Designing a nanobody against ribosome-binding factor A

The target is ribosome-binding factor A from Bacillota: MNIERVNSELQKRITDILRNDINDPRMDSLGIITIMEVQASSDLDNCKVYISVYGGEAKGNDAIKILQSMSNYIRKLLFERMKIRKVPFLTFHLDNTLDYVSKISSLIDETNKNKK

The starting nanobody, numbered sequentially along its chain: QVQLVESGGGSVQAGGSLRLSCAASGSLSSSSILGWFRQAPGKEREGVAALSLATGRTYYANSVKGRFTVSLDNAKNTVYLQMNSLKPEDTALYYCAALNFLYGDSGREIGFLYWGQGTQVTVSA

Predicted complex (target, then binder):
């Protein structure tokens, strides 16, 4: 199994779950979540999910705590949907490179509000 | 799937110029943001410049304002980073990135970032 393909598939699946399958009201406090990168270990024991959040009330490490509290549920859905022998445990981490991208996202949001 | 391929890196003396290219293939939405990041040895990856496909608006990190320009060639589906007045501290591996926003059934918007493989820029004193 190519680890790059595994990382790409995990990123896609985790994105779909966060988009469509989490109804916990704490998600509203996160604003826009961006999945920056996913790094699964070669033995698939662990998977680091690097994220940025923008526009929400929860900041930095508090947002990570919220996402981490959902990690077992997300892993359960991955197991059900991916049909793989082993699904890694997920840890969520802030990607500190995104302050500039977060500002750009705010600017884009204002522009989109002015368009139909 | 979006695939990003960078080119144009190389070595240059301080004060020189380079132009990086990033060819995008696959499905980019009109709300995508294309951008450039860089990572110097021993440092965290940092955002350098970005361009909105929807509005054409641009953003630059303070360390590169006035020296770097991001632009888009729609005909070639290629984003460029023109780097002028280069300094040794600009030495880094430069990545193209595409940020797509995806909208779910629950009304939640999630960003998804595609990364290129990187192209090396080295600026000698």
């Amino acid at each position: 199994m190519n680890i790059e393909r595994v990382n790409s598939e995990l990123q896609k699946r985790i994105t779909d779950i966060l988009r469509n399958d989490i109804n916990d009201p704490r998600m509203d406090s996160l604003g826009i979540i961006t999945i920056m990168e996913v790094q699964a270990s070669s033995d698939l024991d662990n998977c680091k999910v690097y994220i940025s959040v923008y526009g929400g009330e929860a900041k930095g490490n508090d947002a990570i705590k919220i996402l981490q509290s959902m990690s077992n549920y997300i892993r359960k859905l991955l197991f059900e949907r991916m049909k793989i022998r082993k699904v890694p445990f997920l840890t969520f981490h802030l990607d500190n490179t995104l302050d500039y991208v977060s500002k750009i996202s705010s600017l884009i949001d204002e522009t989109n509000k002015n368009k139909k | 799937q979006v695939q990003l391929v960078e080119s144009g890196g190389g070595s240059v003396q301080a004060g020189g110029s380079l132009r990086l290219s990033c060819a995008a293939s696959g499905s980019l939405s009109s709300s995508s943001i294309l951008g450039w990041f860089r990572q110097a040895p021993g440092k965290e990856r940092e955002g350098v410049a970005a361009l909105s496909l929807a509005t054409g608006r641009t953003y630059y990190a303070n360390s590169v304002k006035g020296r770097f320009t991001v632009s888009l060639d729609n005909a070639k589906n290629t984003v460029y980073l023109q780097m002028n007045s280069l300094k040794p501290e600009d030495t880094a591996l430069y990545y193209c990135a595409a940020l797509n926003f995806l909208y779910g059934d629950s009304g939640r918007e999630i960003g998804f970032l595609y990364w290129g493989q990187g192209t090396q820029v080295t600026v000698s004193a």

All structures and binding outcomes here are computed predictions, and none has been measured.

1. The binder's Ile110, in CDR3, packs against the target's Thr15, Leu18, Arg19 and Ile33. What does Ile110Gln do? Result: The change is predicted to be harmful, and no reliable pose emerges. A polar amide probably suits this largely hydrophobic patch poorly.

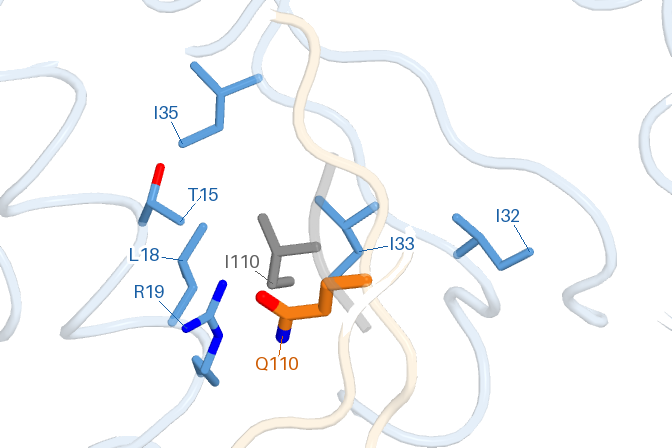
Ile110Gln near the target's Thr15, Leu18, Arg19 and Ile33, with the old side chain gray, the new one orange and target residues blue. These views use one predicted model apiece and draw its polar contacts as dashes; the description keeps to bonds found in a majority of the models.

2. In CDR3, Asp105 has a backbone hydrogen bond to the target's Asn20, while Glu109 grazes its Ile32 and Ile33. How do Asp105Ser and Glu109Ile fare together? Result: They are predicted to be very helpful, and this variant becomes the current lead. Ser105 loses the bond, but Ile109 packs against the target's Ile32 and Asn112, and the binder's Ala54, Phe101 and Tyr103 gain contacts around target Thr111 and Asn112. Replacing a charge beside Ile32 with hydrocarbon plausibly helps, though neither change is tested alone.

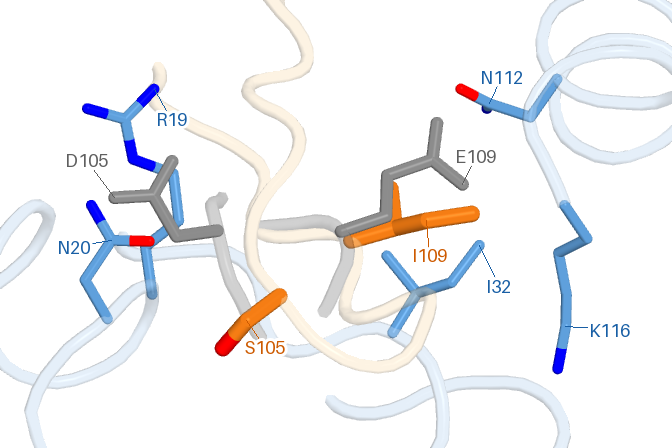
Glu109Ile and Asp105Ser with the target's Arg19, Asn20, Ile32 and Asn112.

3. Beside the binder's Ile110, Gly111 forms backbone hydrogen bonds with the target's strand at Ile33 and Ile35. What follows from Ile110Phe with Gly111Ile? Result: The pair is predicted to be harmful. The bonds survive, Phe110 reaches target Met27, and Ile111 rests on target Ile32 and Thr34. However, the binder's Ala54, Thr55 and Phe101 lose contacts, so the added bulk may shift the nanobody.

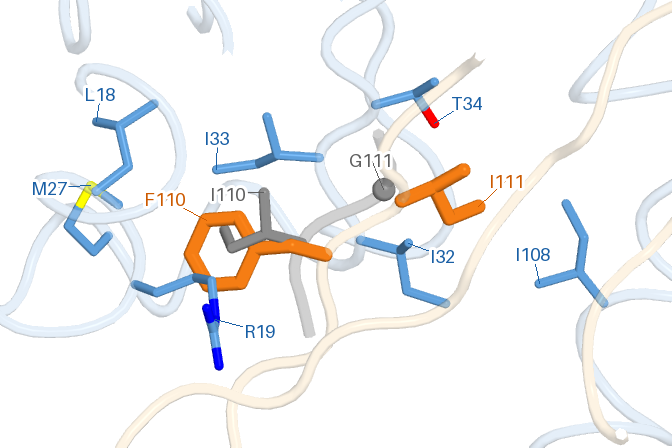
Ile110Phe and Gly111Ile with the target's Leu18, Met27, Ile32 and Thr34.

4. Arg57, in CDR2, forms a salt bridge with the target's Glu110. What happens with Arg57Tyr? Result: The swap is predicted to be harmless but brings no gain, so Arg57 stays. Tyrosine lies against the target's Leu107 and Glu110, and this packing may offset the lost charge pair.

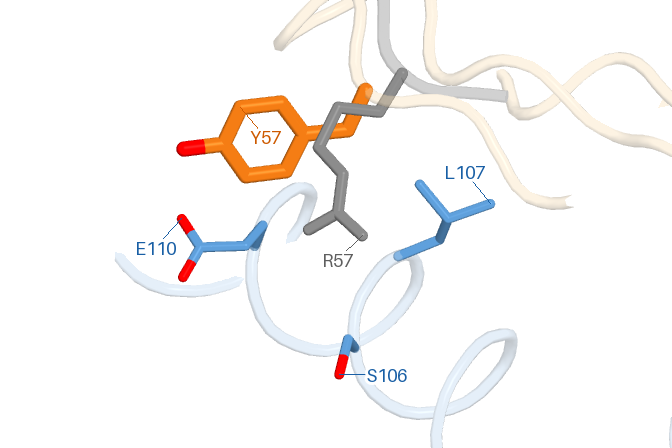
Arg57Tyr beside the target's Leu107 and Glu110.

5. Gly104, in CDR3, brushes the target's Arg19 and Asn20, while binder Ile110 occupies its patch around Leu18. What of Gly104Leu with Ile110Tyr? Result: This variant is predicted to be harmless, and the current lead stands. Leu104 packs against target Arg19, and Tyr110 against Leu18, Met27 and Ile33. The patch apparently accommodates a ring, although one change could mask the other's cost.

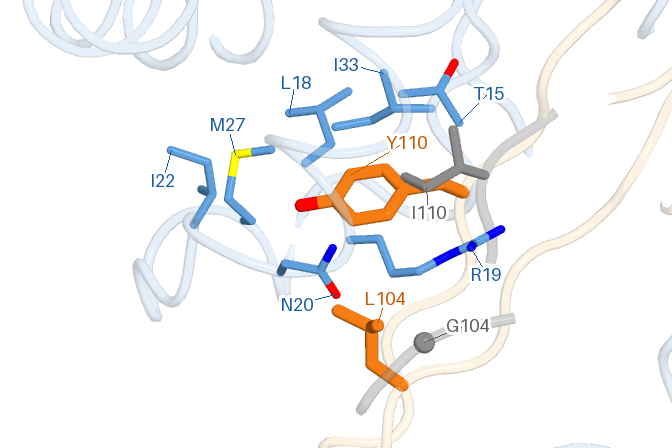
Ile110Tyr and Gly104Leu with the target's Leu18, Arg19, Met27 and Ile33.

6. In CDR3, Tyr103 hydrogen-bonds to the target's Asn112 and packs on Lys115, while Ile109 touches its Ile32 and Asn112. How do Tyr103His and Ile109Asp compare? Result: Together they are predicted to be harmful. His103 makes a backbone hydrogen bond to target Arg19, and Asp109 a salt bridge with Lys115. These probably cannot repay the packing lost here and at the binder's Ala54, Thr55 and Phe101.

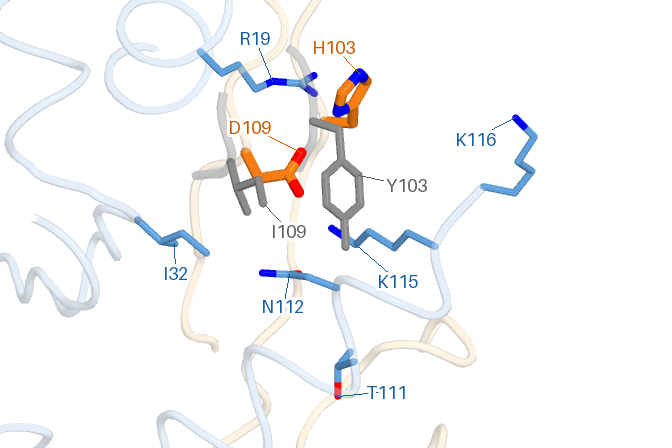
Ile109Asp and Tyr103His with the target's Arg19, Ile32, Asn112 and Lys115.

7. Phe112, in CDR3, lies on the target's Gln11, Lys12 and Thr15, and binder Gly104 skims Arg19 and Asn20. What comes of Gly104Ser with Phe112Leu? Result: Predicted to be helpful, the pair joins the current lead. Ser104 packs against target Arg19, while Leu112 keeps Gln11 and Thr15 and exchanges Lys12 for Ile35. Either the added contact at 104 or the smaller side chain at 112 could be responsible.

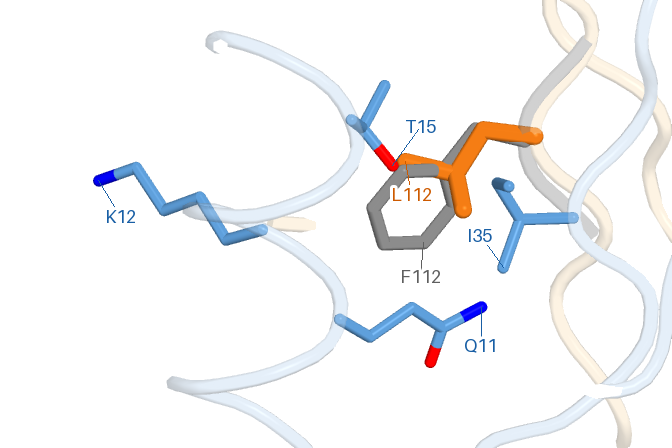
Phe112Leu among the target's Gln11, Lys12, Thr15 and Ile35.

8. The binder's Ile110 now touches the target's Leu18, Arg19 and Ile33. What does Ile110Arg do? Result: It is predicted to be very harmful, leaving no dependable pose. Arginine would bring a positive charge into a greasy patch beside target Arg19, a likely mismatch.

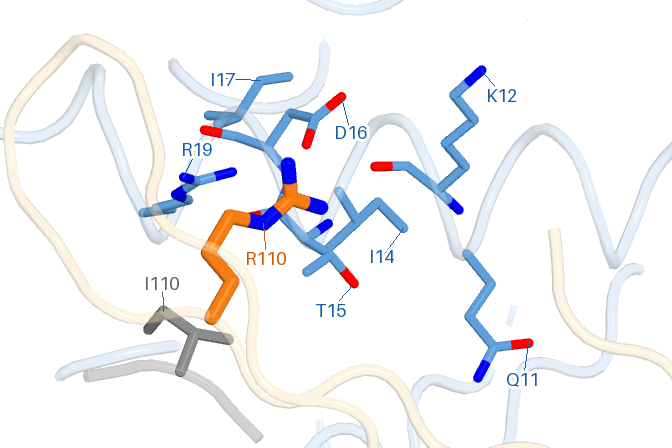
Ile110Arg overlaid on the earlier design's pose, near the target's Thr15, Asp16 and Arg19.

9. Thr58, in CDR2, makes only glancing contact with the target's Leu107. How does Thr58Val fare? Result: The change is predicted to be harmless and is not kept. Valine has no consistent contact with the target, suggesting that this position contributes little.

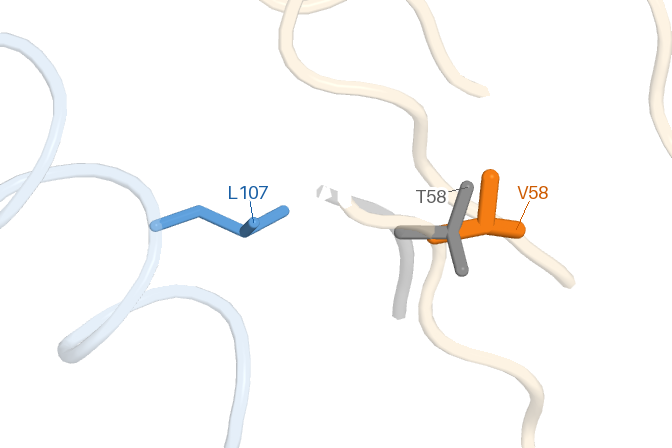
Thr58Val near the target's Leu107.

10. Phe101, in CDR3, packs against the target's Ile108, Thr111 and Asn112, and binder Ile110 against Leu18, Arg19 and Ile33. What happens with Phe101Ile and Ile110Leu? Result: The combination is predicted to be very harmful. Of those target partners, Ile101 retains only Ile108, and Leu110 loses Ile33. Both remain hydrophobic, so shape probably matters too, though the blame cannot be divided.

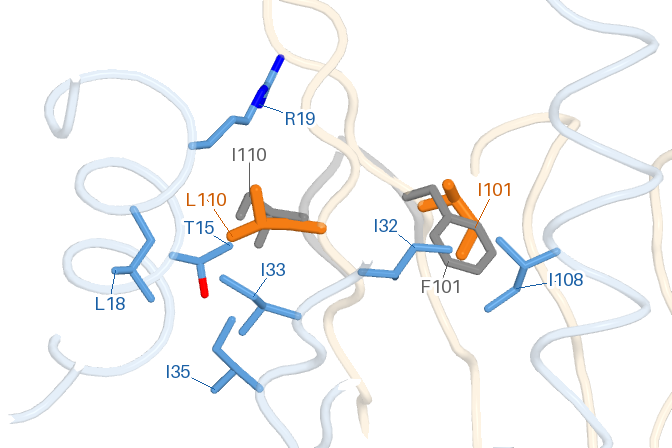
Ile110Leu and Phe101Ile with the target's Leu18, Arg19, Ile33 and Ile108.

11. The binder's Thr58 grazes target Leu107, while its Leu112 packs on target Gln11, Thr15 and Ile35. What follows from Thr58Ser with Leu112Gly? Result: These changes are predicted to be harmless, and the current lead is retained. Ser58 still grazes Leu107, and Gly112 hardly meets the target. The binder's Ile110 regains target Thr15 and its Tyr103 packs on Asn112 again, perhaps compensating for the missing leucine.

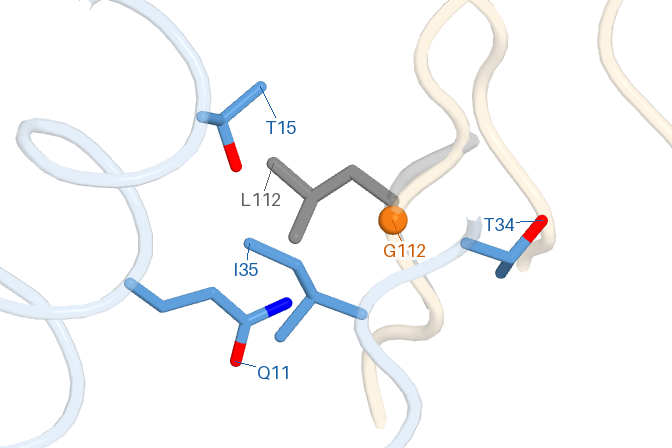
Leu112Gly with the target's Gln11, Thr15, Thr34 and Ile35.

12. The binder's Ser104 and Ile110 both touch target Arg19, with Ile110 also on Leu18 and Ile33. What about Ser104Asp with Ile110Arg? Result: The variant is predicted to be very harmful and has no trustworthy pose. Arg110 alone gives the same outcome, so an aspartate that might pair with target Arg19 offers no apparent rescue.

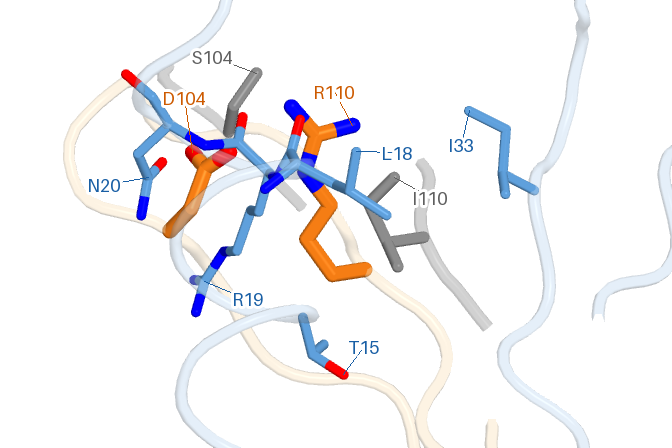
Ile110Arg and Ser104Asp overlaid on the earlier design's pose, near the target's Leu18, Arg19 and Asn20.

13. The binder's Phe101 spans the target's Ile108, Thr111 and Asn112. How does Phe101Leu do? Result: On its own, this change is predicted to be harmful. Leucine keeps only Thr111. As with isoleucine, a smaller aliphatic side chain seems unable to cover the helical surface that the ring does.

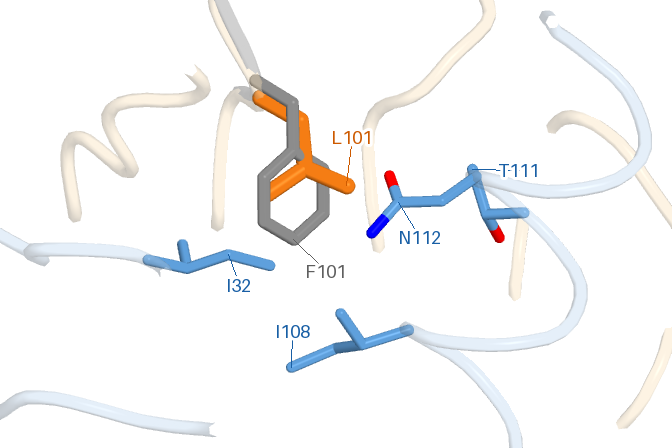
Phe101Leu with the target's Ile32, Ile108, Thr111 and Asn112.

14. The binder's Ile33, in CDR1, packs on target Leu107 and Ile108, while Leu99, in CDR3, brushes target Thr34. What do Ile33Tyr and Leu99Phe bring? Result: They are predicted to be very harmful, and no convincing pose remains. Either ring might crowd the interface, but there are no modelled contacts to settle the cause.

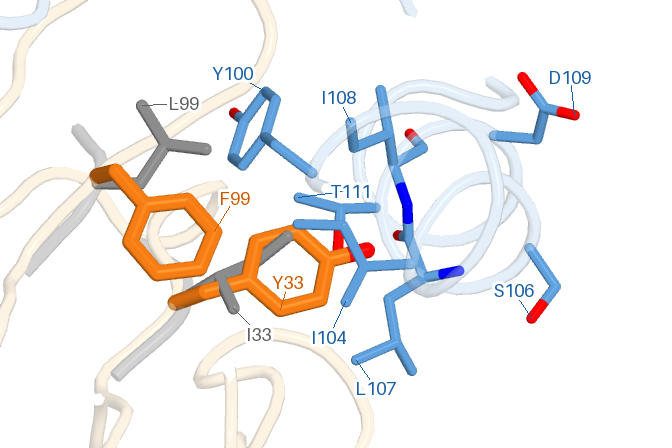
Ile33Tyr and Leu99Phe overlaid on the earlier design's pose, near the target's Ile104, Leu107 and Ile108.

15. Leu113, in CDR3, makes backbone hydrogen bonds to the target's Gln11 and Ile35 and packs against Met36. What is the effect of Leu113Met? Result: Methionine is predicted to be helpful and enters the current lead. It keeps Ile35 and Met36 and reaches target Leu98, probably through its longer, flexible side chain. That seems to outweigh losing the Gln11 bond and bringing binder Lys65 near the like-charged target Lys103.

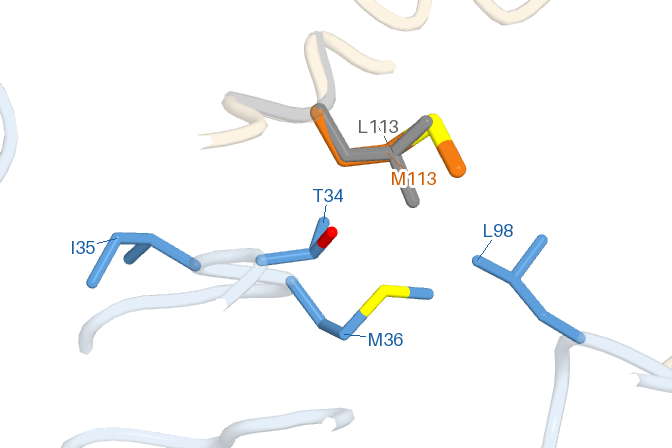
Leu113Met with the target's Ile35, Met36 and Leu98.

16. In CDR3, Ser104 rests on the target's Arg19, and Tyr114 just reaches its Gln11. How do Ser104Thr and Tyr114Pro fare? Result: This pair is predicted to be very harmful, yielding no reliable pose. Proline restricts the backbone and may distort the neighbouring strand pairing, although threonine's part is not isolated.

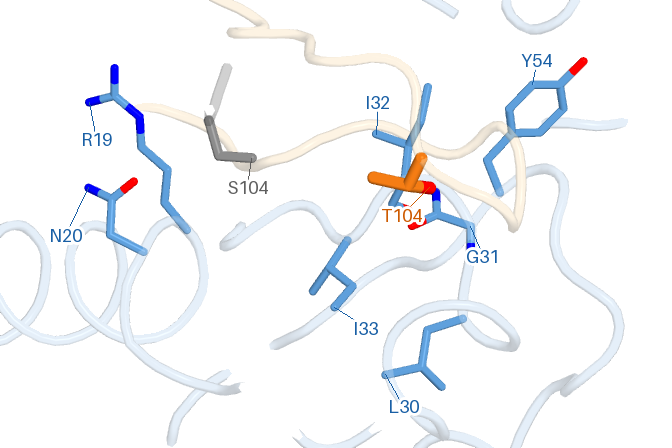
Ser104Thr overlaid on the earlier design's pose, near the target's Arg19, Asn20 and Ile32.

The best design is variant 15, which carries Gly104Ser, Asp105Ser, Glu109Ile, Phe112Leu and Leu113Met. It has a confidently modelled interface and is predicted to bind far better than the start.

Its sequence is: QVQLVESGGGSVQAGGSLRLSCAASGSLSSSSILGWFRQAPGKEREGVAALSLATGRTYYANSVKGRFTVSLDNAKNTVYLQMNSLKPEDTALYYCAALNFLYSSSGRIIGLMYWGQGTQVTVSA

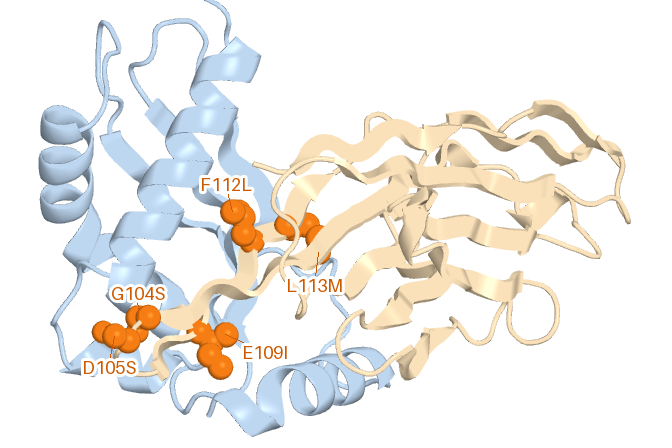
The final complex, with the target pale blue, the binder pale orange and side chains that differ from the start as orange spheres.

For this target, the predictions favor a CDR3 that pairs with the strand at Ile33 and Ile35, through the backbone of binder Gly111 and Met113, and surrounds it with well-fitted hydrophobic side chains. They favor isoleucine at binder position 110 against target Leu18, Arg19 and Ile33, isoleucine at 109 against Ile32, and methionine at 113 reaching Met36 and Leu98. Along the target helix from Leu107 to Lys115, they favor Phe101 and support keeping the binder's Ile33 and Tyr103. Binder positions 57, 58 and 112 appear more forgiving.

The predictions argue against glutamine or arginine at binder position 110 and smaller aliphatic residues at 101. On the weaker evidence of paired changes, they also discourage an acid at 109, added bulk at 110 and 111 together, rings at both 33 and 99, and proline at 114.